Side-chain swaps in a minibinder against a BrnT family toxin

The surface covered by this 67-residue minibinder spanned several strands of a bacterial BrnT family toxin, the adjoining loops and a helix near the toxin's C-terminus. All structures and binding effects described here came from computation rather than measurement, so they may be mistaken.

Target sequence: MEIEWDNAKRTTTLEQRGLDFADVALIDWDVALTIEDSRNSYGETRFVTLAPIHNRLCVIAWCYRGDNLRVISLRKANKREQLLYGKS

Starting binder: QNPYIGSREVMTMEELYNIFQSMGEPLKDFVRKEFKEKGIPITDEAVAAIAEVTKMKYFNDVFDYNQ

Predicted starting complex, target first:
Amino acid sequence: MEIEWDNAKRTTTLEQRGLDFADVALIDWDVALTIEDSRNSYGETRFVTLAPIHNRLCVIAWCYRGDNLRVISLRKANKREQLLYGKS
Amino acid sequence: QNPYIGSREVMTMEELYNIFQSMGEPLKDFVRKEFKEKGIPITDEAVAAIAEVTKMKYFNDVFDYNQ
Repeated sequence: MEIEWDNAKRTTTLEQRGLDFADVALIDWDVALTIEDSRNSYGETRFVTLAPIHNRLCVIAWCYRGDNLRVISLRKANKREQLLYGKS
Repeated sequence: QNPYIGSREVMTMEELYNIFQSMGEPLKDFVRKEFKEKGIPITDEAVAAIAEVTKMKYFNDVFDYNQ
């Protein structure tokens, strides 16, 4: 399994948020919380994962592309998501 | 399949919503704290109403990829 992304979106996210899509490879999935986004708004199944990256809770939107994990977005978790993660 | 995802339970949107509903007292406490920090008085009834309305907002924010 490989991790992939749109390169322009990786660059924009790094410039605007200081977060690098490549750091998704550092996720410890044993402590991650993953939710299926069943709205099917894009003709594909998407997932949202809450996981620490560099000791900061992040929210990763992603989907499968074949055997690959495609990163759609990466942001910091807000206060409510931090509370949710702590309860899980 | 991702080895961690393929063998692990992925939470459904309904399960996530149920978790937010079970957080009723923590959400009310969050509302009380916000109003206290702003110095705005609030009744317990208003706290409950605000917490109920904001459960759906907080749930939907999880899936807002543009935050």

Each variant was made from the best binder so far, called the parent sequence, and compared with it.

The first swap was Tyr65→Glu, in the binder's C-terminal loop, where tyrosine hydrogen-bonded to target Asp37 and lay against Arg46 and Ala61. The variant was predicted to bind far worse. It could not be placed reliably on the target, plausibly because it lost the ring and brought a negative charge toward Asp37.

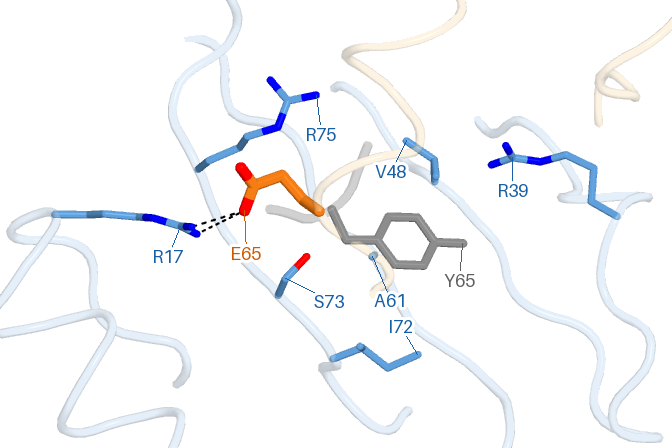
Tyr65→Glu, with the old side chain in gray, the new one in orange and target residues, including Arg39, Val48 and Ala61, in blue. These views use one predicted model apiece and draw its polar contacts as dashes; a bond that most other predictions lack is treated as absent in the text.

Gln1→Leu changed the binder's first residue, which only grazed target Tyr64. The score was essentially unchanged. Leucine found no lasting partner, suggesting that this end of the chain contributed little.

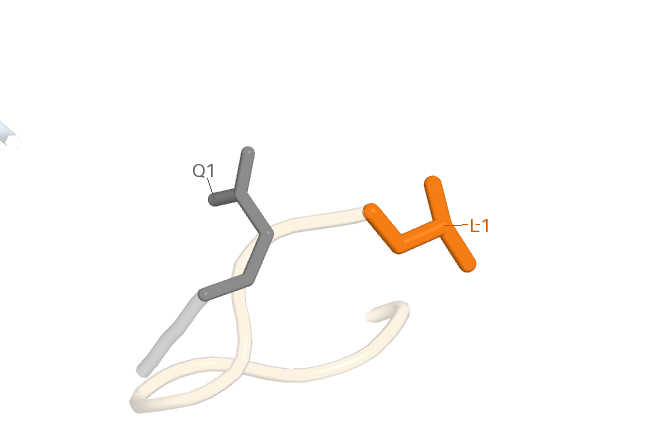
Gln1→Leu, with the old binder laid onto the new pose and no target residue near enough to draw.

Phe63→Arg and Tyr65→Arg came together. Binder Phe63, in the second helix, touched target Ile35, Asp37 and Arg39, beside the Tyr65 site. The pair underperformed badly in silico and gave no trustworthy pose. Two positive charges may have been unwelcome near target Arg39 and Arg46, though the blame could not be divided between the swaps.

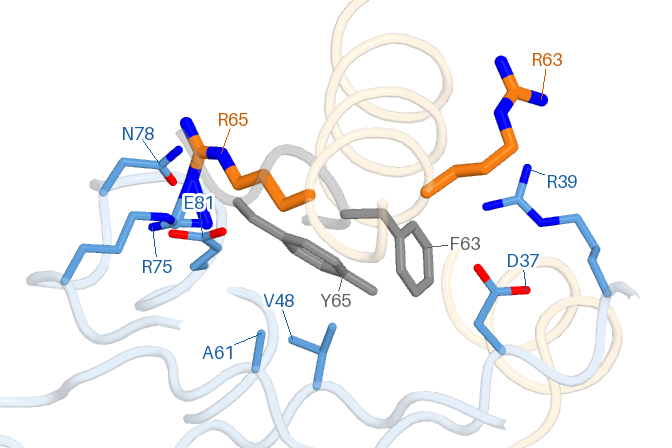
Phe63→Arg and Tyr65→Arg, shown with target residues including Asp37, Arg39, Val48 and Arg75.

Met11→Ile altered a binder loop residue that rested on target Leu33 and Ile35 and formed backbone-to-backbone hydrogen bonds with Thr34 and Glu36. This swap was predicted to destabilize the complex. Isoleucine kept all those contacts, so they did not explain the result, although branching close to the backbone might have fitted less comfortably.

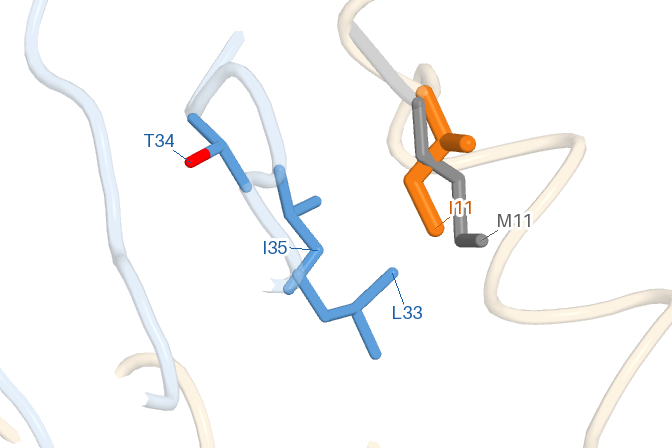
Met11→Ile beside target Leu33, Thr34 and Ile35.

In the binder's first helix, Met13→Asp replaced a side chain lying along target Asp37, Ser38 and Arg39. By the model, this variant was far less likely to bind. No dependable pose emerged, perhaps because aspartate was too short to cover that stretch and was repelled by Asp37.

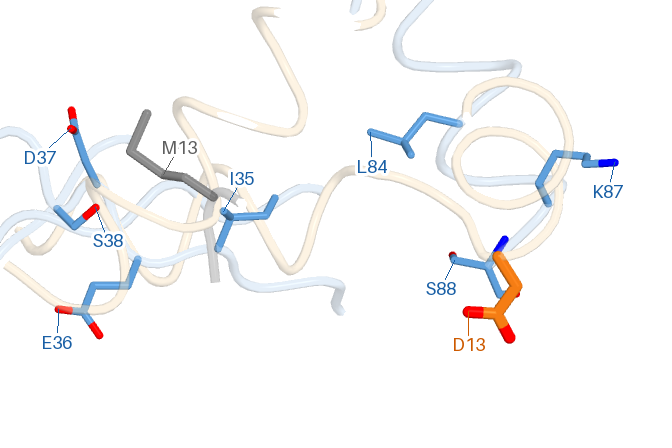
Met13→Asp laid onto the parent's pose, with target residues including Glu36, Asp37 and Ser38.

Met11→Tyr returned to the methionine against target Leu33 and Ile35. It was far inferior by the score. The binder's placement became uncertain, and the rigid ring, its polar hydroxyl or both could have been a poor match for that greasy patch.

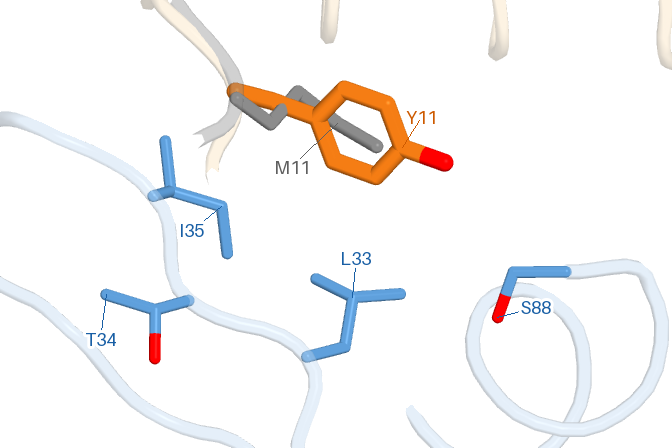
Tyrosine in place of binder Met11, with target Leu33, Thr34, Ile35 and Ser88.

Tyr58→Met changed a second-helix residue that leaned on target Arg80. The variant was predicted to bind better and became the parent sequence. Methionine kept the Arg80 contact, while binder Met23, Leu27 and Thr54 gained contacts with target Leu84, Leu83 and Arg80, respectively. Binder Asp64 lost a backbone hydrogen bond to target Arg75. A slimmer, flexible side chain probably let both binder helices settle against the target helix.

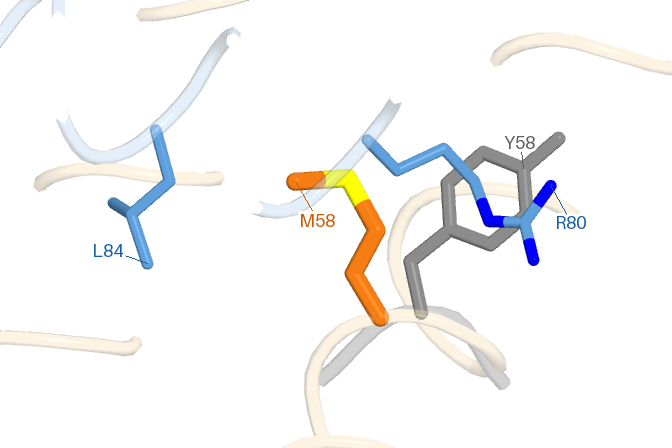
Tyr58→Met beside target Arg80 and Leu84.

The next variant combined Pro3→Ile, Phe30→Ala and Asp61→Trp. In the parent sequence, Pro3 touched target Met1, Phe30 lay on target Lys79 and Arg80, and Asp61 made a backbone hydrogen bond to target Arg75. The combination was predicted to destabilize the complex severely, and no reliable pose remained. Losing the phenylalanine's packing or crowding in a tryptophan could have contributed, but no swap was tested alone.

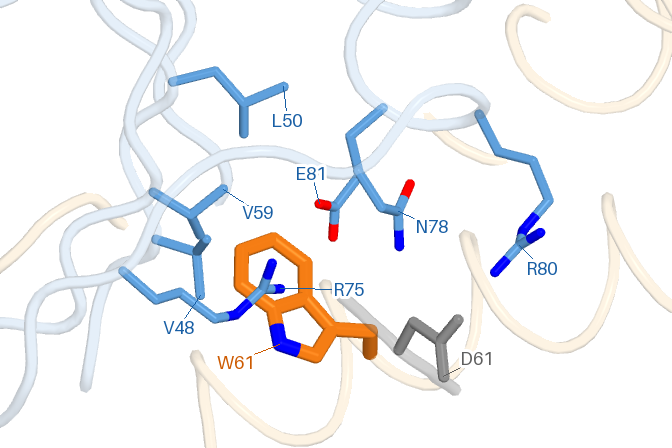
Asp61→Trp laid onto the parent's pose, with target residues including Arg75, Asn78, Arg80 and Glu81.

Asn2→Tyr enlarged a residue in the binder's N-terminal loop that touched target Tyr64. Predicted binding stayed about level, and the swap was not kept. Tyrosine added a hydrogen bond to target Glu36 and packing against Phe47, but these extra contacts apparently counted for little so near the chain's end.

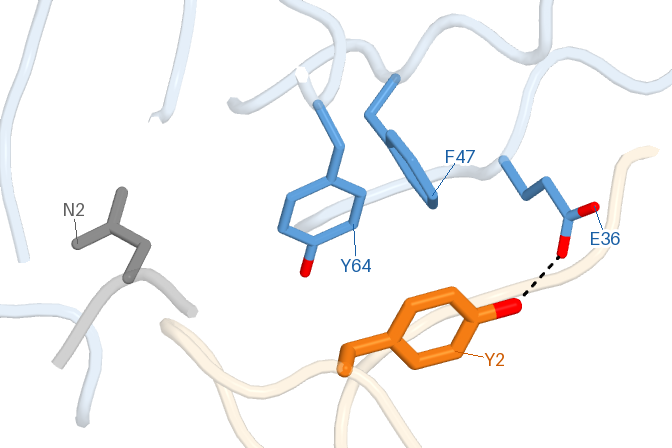
Asn2→Tyr, with the old binder laid onto the new pose, near target Glu36, Phe47 and Tyr64.

Nearby, Tyr4→Arg replaced a ring that rested against target Trp29. The variant performed much like the parent sequence in silico and was set aside. Arginine made no steady contact, and binder Arg8 also lost its hold on Trp29, so those interactions seemed dispensable.

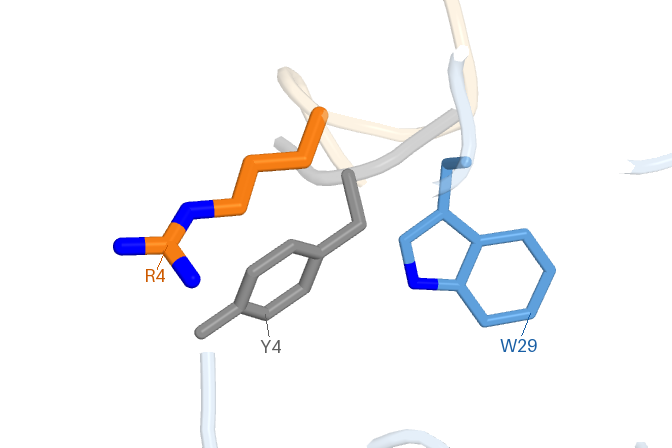
Tyr4→Arg next to target Trp29.

Tyr65→Trp changed the tyrosine that now hydrogen-bonded to target Asp37 and sat among Tyr42, Arg46, Val48 and Ala61. The model rated this variant less likely to bind. Tryptophan kept the hydrogen bond and reached target Phe47 and Ile72, but no longer packed against Asp37 or Tyr42. The larger ring may have sat less snugly in the site.

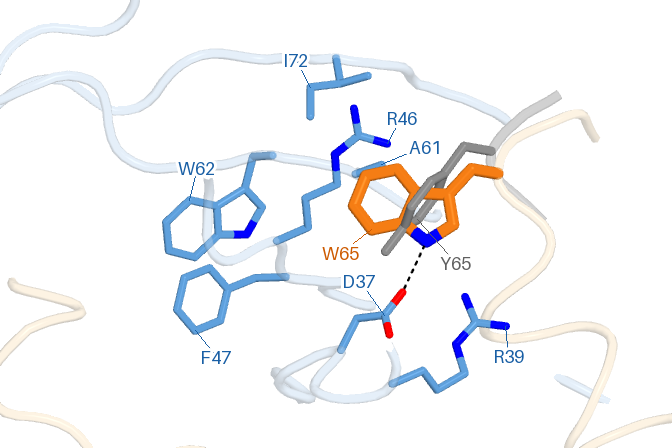
Tyr65→Trp among target residues including Asp37, Arg46, Phe47 and Ile72.

Asn2→Ser was paired with Met11→Phe, changing the binder's contacts with target Tyr64 and with Leu33 and Ile35, respectively. The score barely moved, so the parent sequence stayed. Serine had no stable partner, while phenylalanine preserved the methionine's packing and backbone bonds. Unless serine masked a cost, position 11 could accept a ring, which pointed to the hydroxyl as tyrosine's earlier problem.

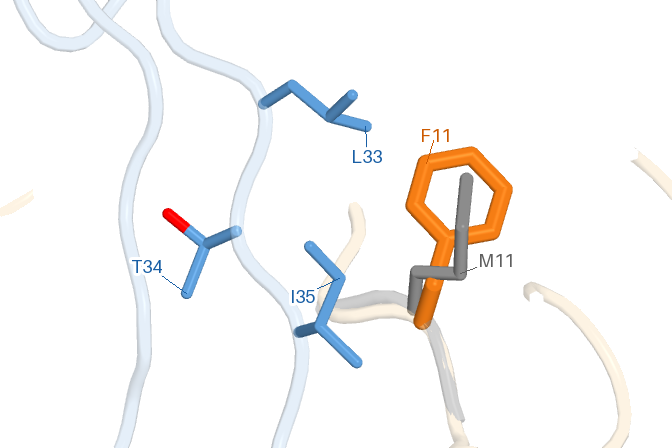
Met11→Phe against target Leu33, Thr34 and Ile35.

Pro3→Gln, Ser7→Gly and Ile19→Phe arrived together. In the binder's N-terminal loop, Pro3 touched target Met1 and Ser7 had no steady partner, while Ile19 in the first helix only brushed target Leu84. This variant outperformed the parent sequence in silico and replaced it. Gln3 hydrogen-bonded to target Glu36, the Gly7 backbone bonded to target Asp30, and Phe19 spread across target Leu84, Lys87 and Ser88. Binder Arg8 also shifted from target Trp29 to Val31. A better-seated loop, fuller coverage of the target helix or both could have accounted for the gain.

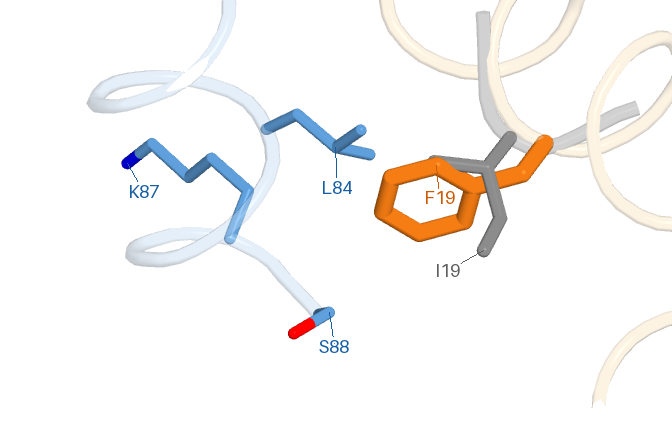
Ile19→Phe with target Leu84, Lys87 and Ser88.

Phe20→Ile changed the neighboring first-helix residue, whose ring pressed on target Leu84. The swap was predicted to stabilize the complex greatly and was carried forward. Isoleucine itself hardly reached Leu84, but binder Met58 now did, and binder Lys57 no longer sat close to the like charge of target Arg80. Not everything looked favorable, since binder Asp61 approached the acidic target Glu81 and binder Phe63 lost touch with target Val48. The benefit probably came indirectly, from a smaller side chain letting its neighbors repack.

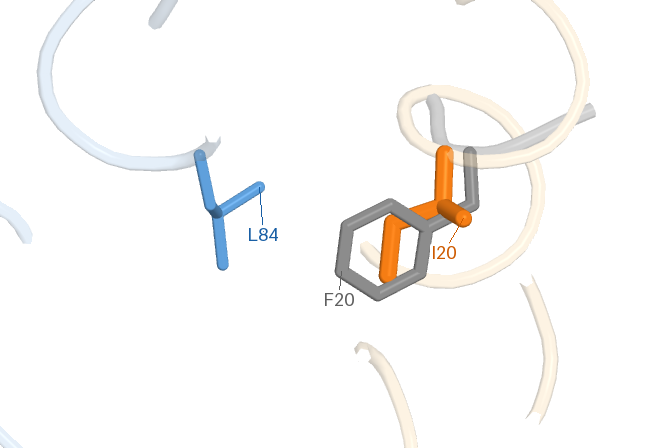
Phe20→Ile beside target Leu84.

Val10→Ile was combined with Leu27→Val. Binder Val10, in the loop, contacted target Thr34, Ile35, Glu36 and Phe47, whereas binder Leu27, in the first helix, just skimmed target Leu83. The pair was superior by the score and gave the new parent sequence. Both positions kept the same partners, and binder Ile20 now rested more fully on target Leu84. Isoleucine may have filled the strand surface better, or valine may have eased helix packing, but their effects were not separated.

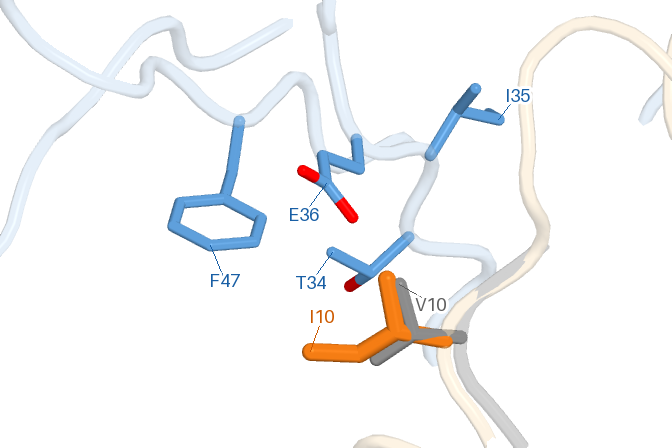
Val10→Ile with target Thr34, Ile35, Glu36 and Phe47.

Lys57→Gln was tried with Tyr65→Trp. The lysine, in the second helix, lay against target Arg80, and the tyrosine still bonded to target Asp37 and touched Arg46, Val48 and Ala61. The variant was predicted to bind about equally well and was not adopted. Glutamine kept the Arg80 contact, and tryptophan occupied the tyrosine's site without the hydrogen bond. Removing a positive charge near Arg80 might have offset a cost from tryptophan, though the parent sequence had also changed since that swap was tried alone.

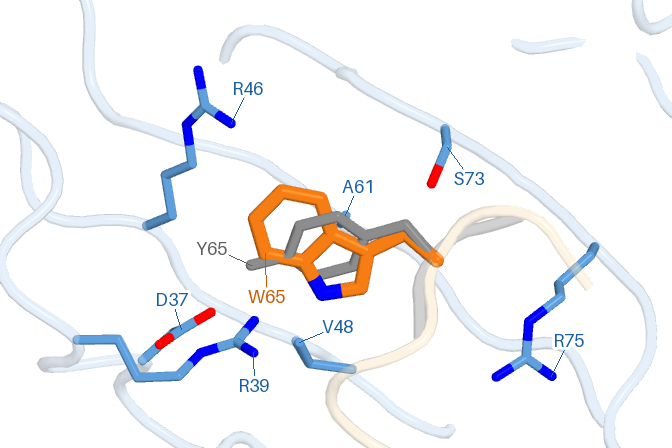
Tyr65→Trp with target residues including Asp37, Arg46, Val48 and Ala61.

The best design overall carried Pro3→Gln, Ser7→Gly, Val10→Ile, Ile19→Phe, Phe20→Ile, Leu27→Val and Tyr58→Met. It was predicted to bind far better than the starting binder, with a confidently modelled interface.

Final binder: QNQYIGGREIMTMEELYNFIQSMGEPVKDFVRKEFKEKGIPITDEAVAAIAEVTKMKMFNDVFDYNQ

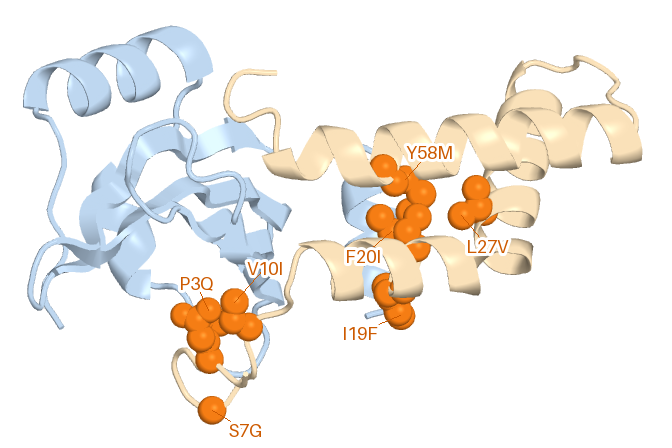
The whole final complex, with the target in pale blue, the binder in pale orange and side chains that differ from the start as orange spheres.

Along the target's strands, the predictions favored a binder loop pairing its backbone with target Thr34 and Glu36, supported by nonpolar side chains at binder positions 10 and 11. Methionine suited position 11 and phenylalanine appeared tolerable, whereas isoleucine and especially tyrosine were disfavored. Around target Asp37 and Arg39, they favored keeping binder Met13, Phe63 and Tyr65, with tryptophan offering no advantage at 65. Every variant that put a charge at those positions fared far worse.

On the target helix bearing Arg80, Leu83, Leu84 and Lys87, the predictions favored hydrophobic coverage with carefully distributed bulk. The best binder had rings at positions 19 and 30, although neither was tested alone, while isoleucine at 20 and methionine at 58 each did better than the aromatic residue it replaced. Binder positions 1, 2 and 4 seemed to matter little, so the modelled preference was for a close, uncrowded fit over the strands and helix rather than extra contacts at the binder's tip.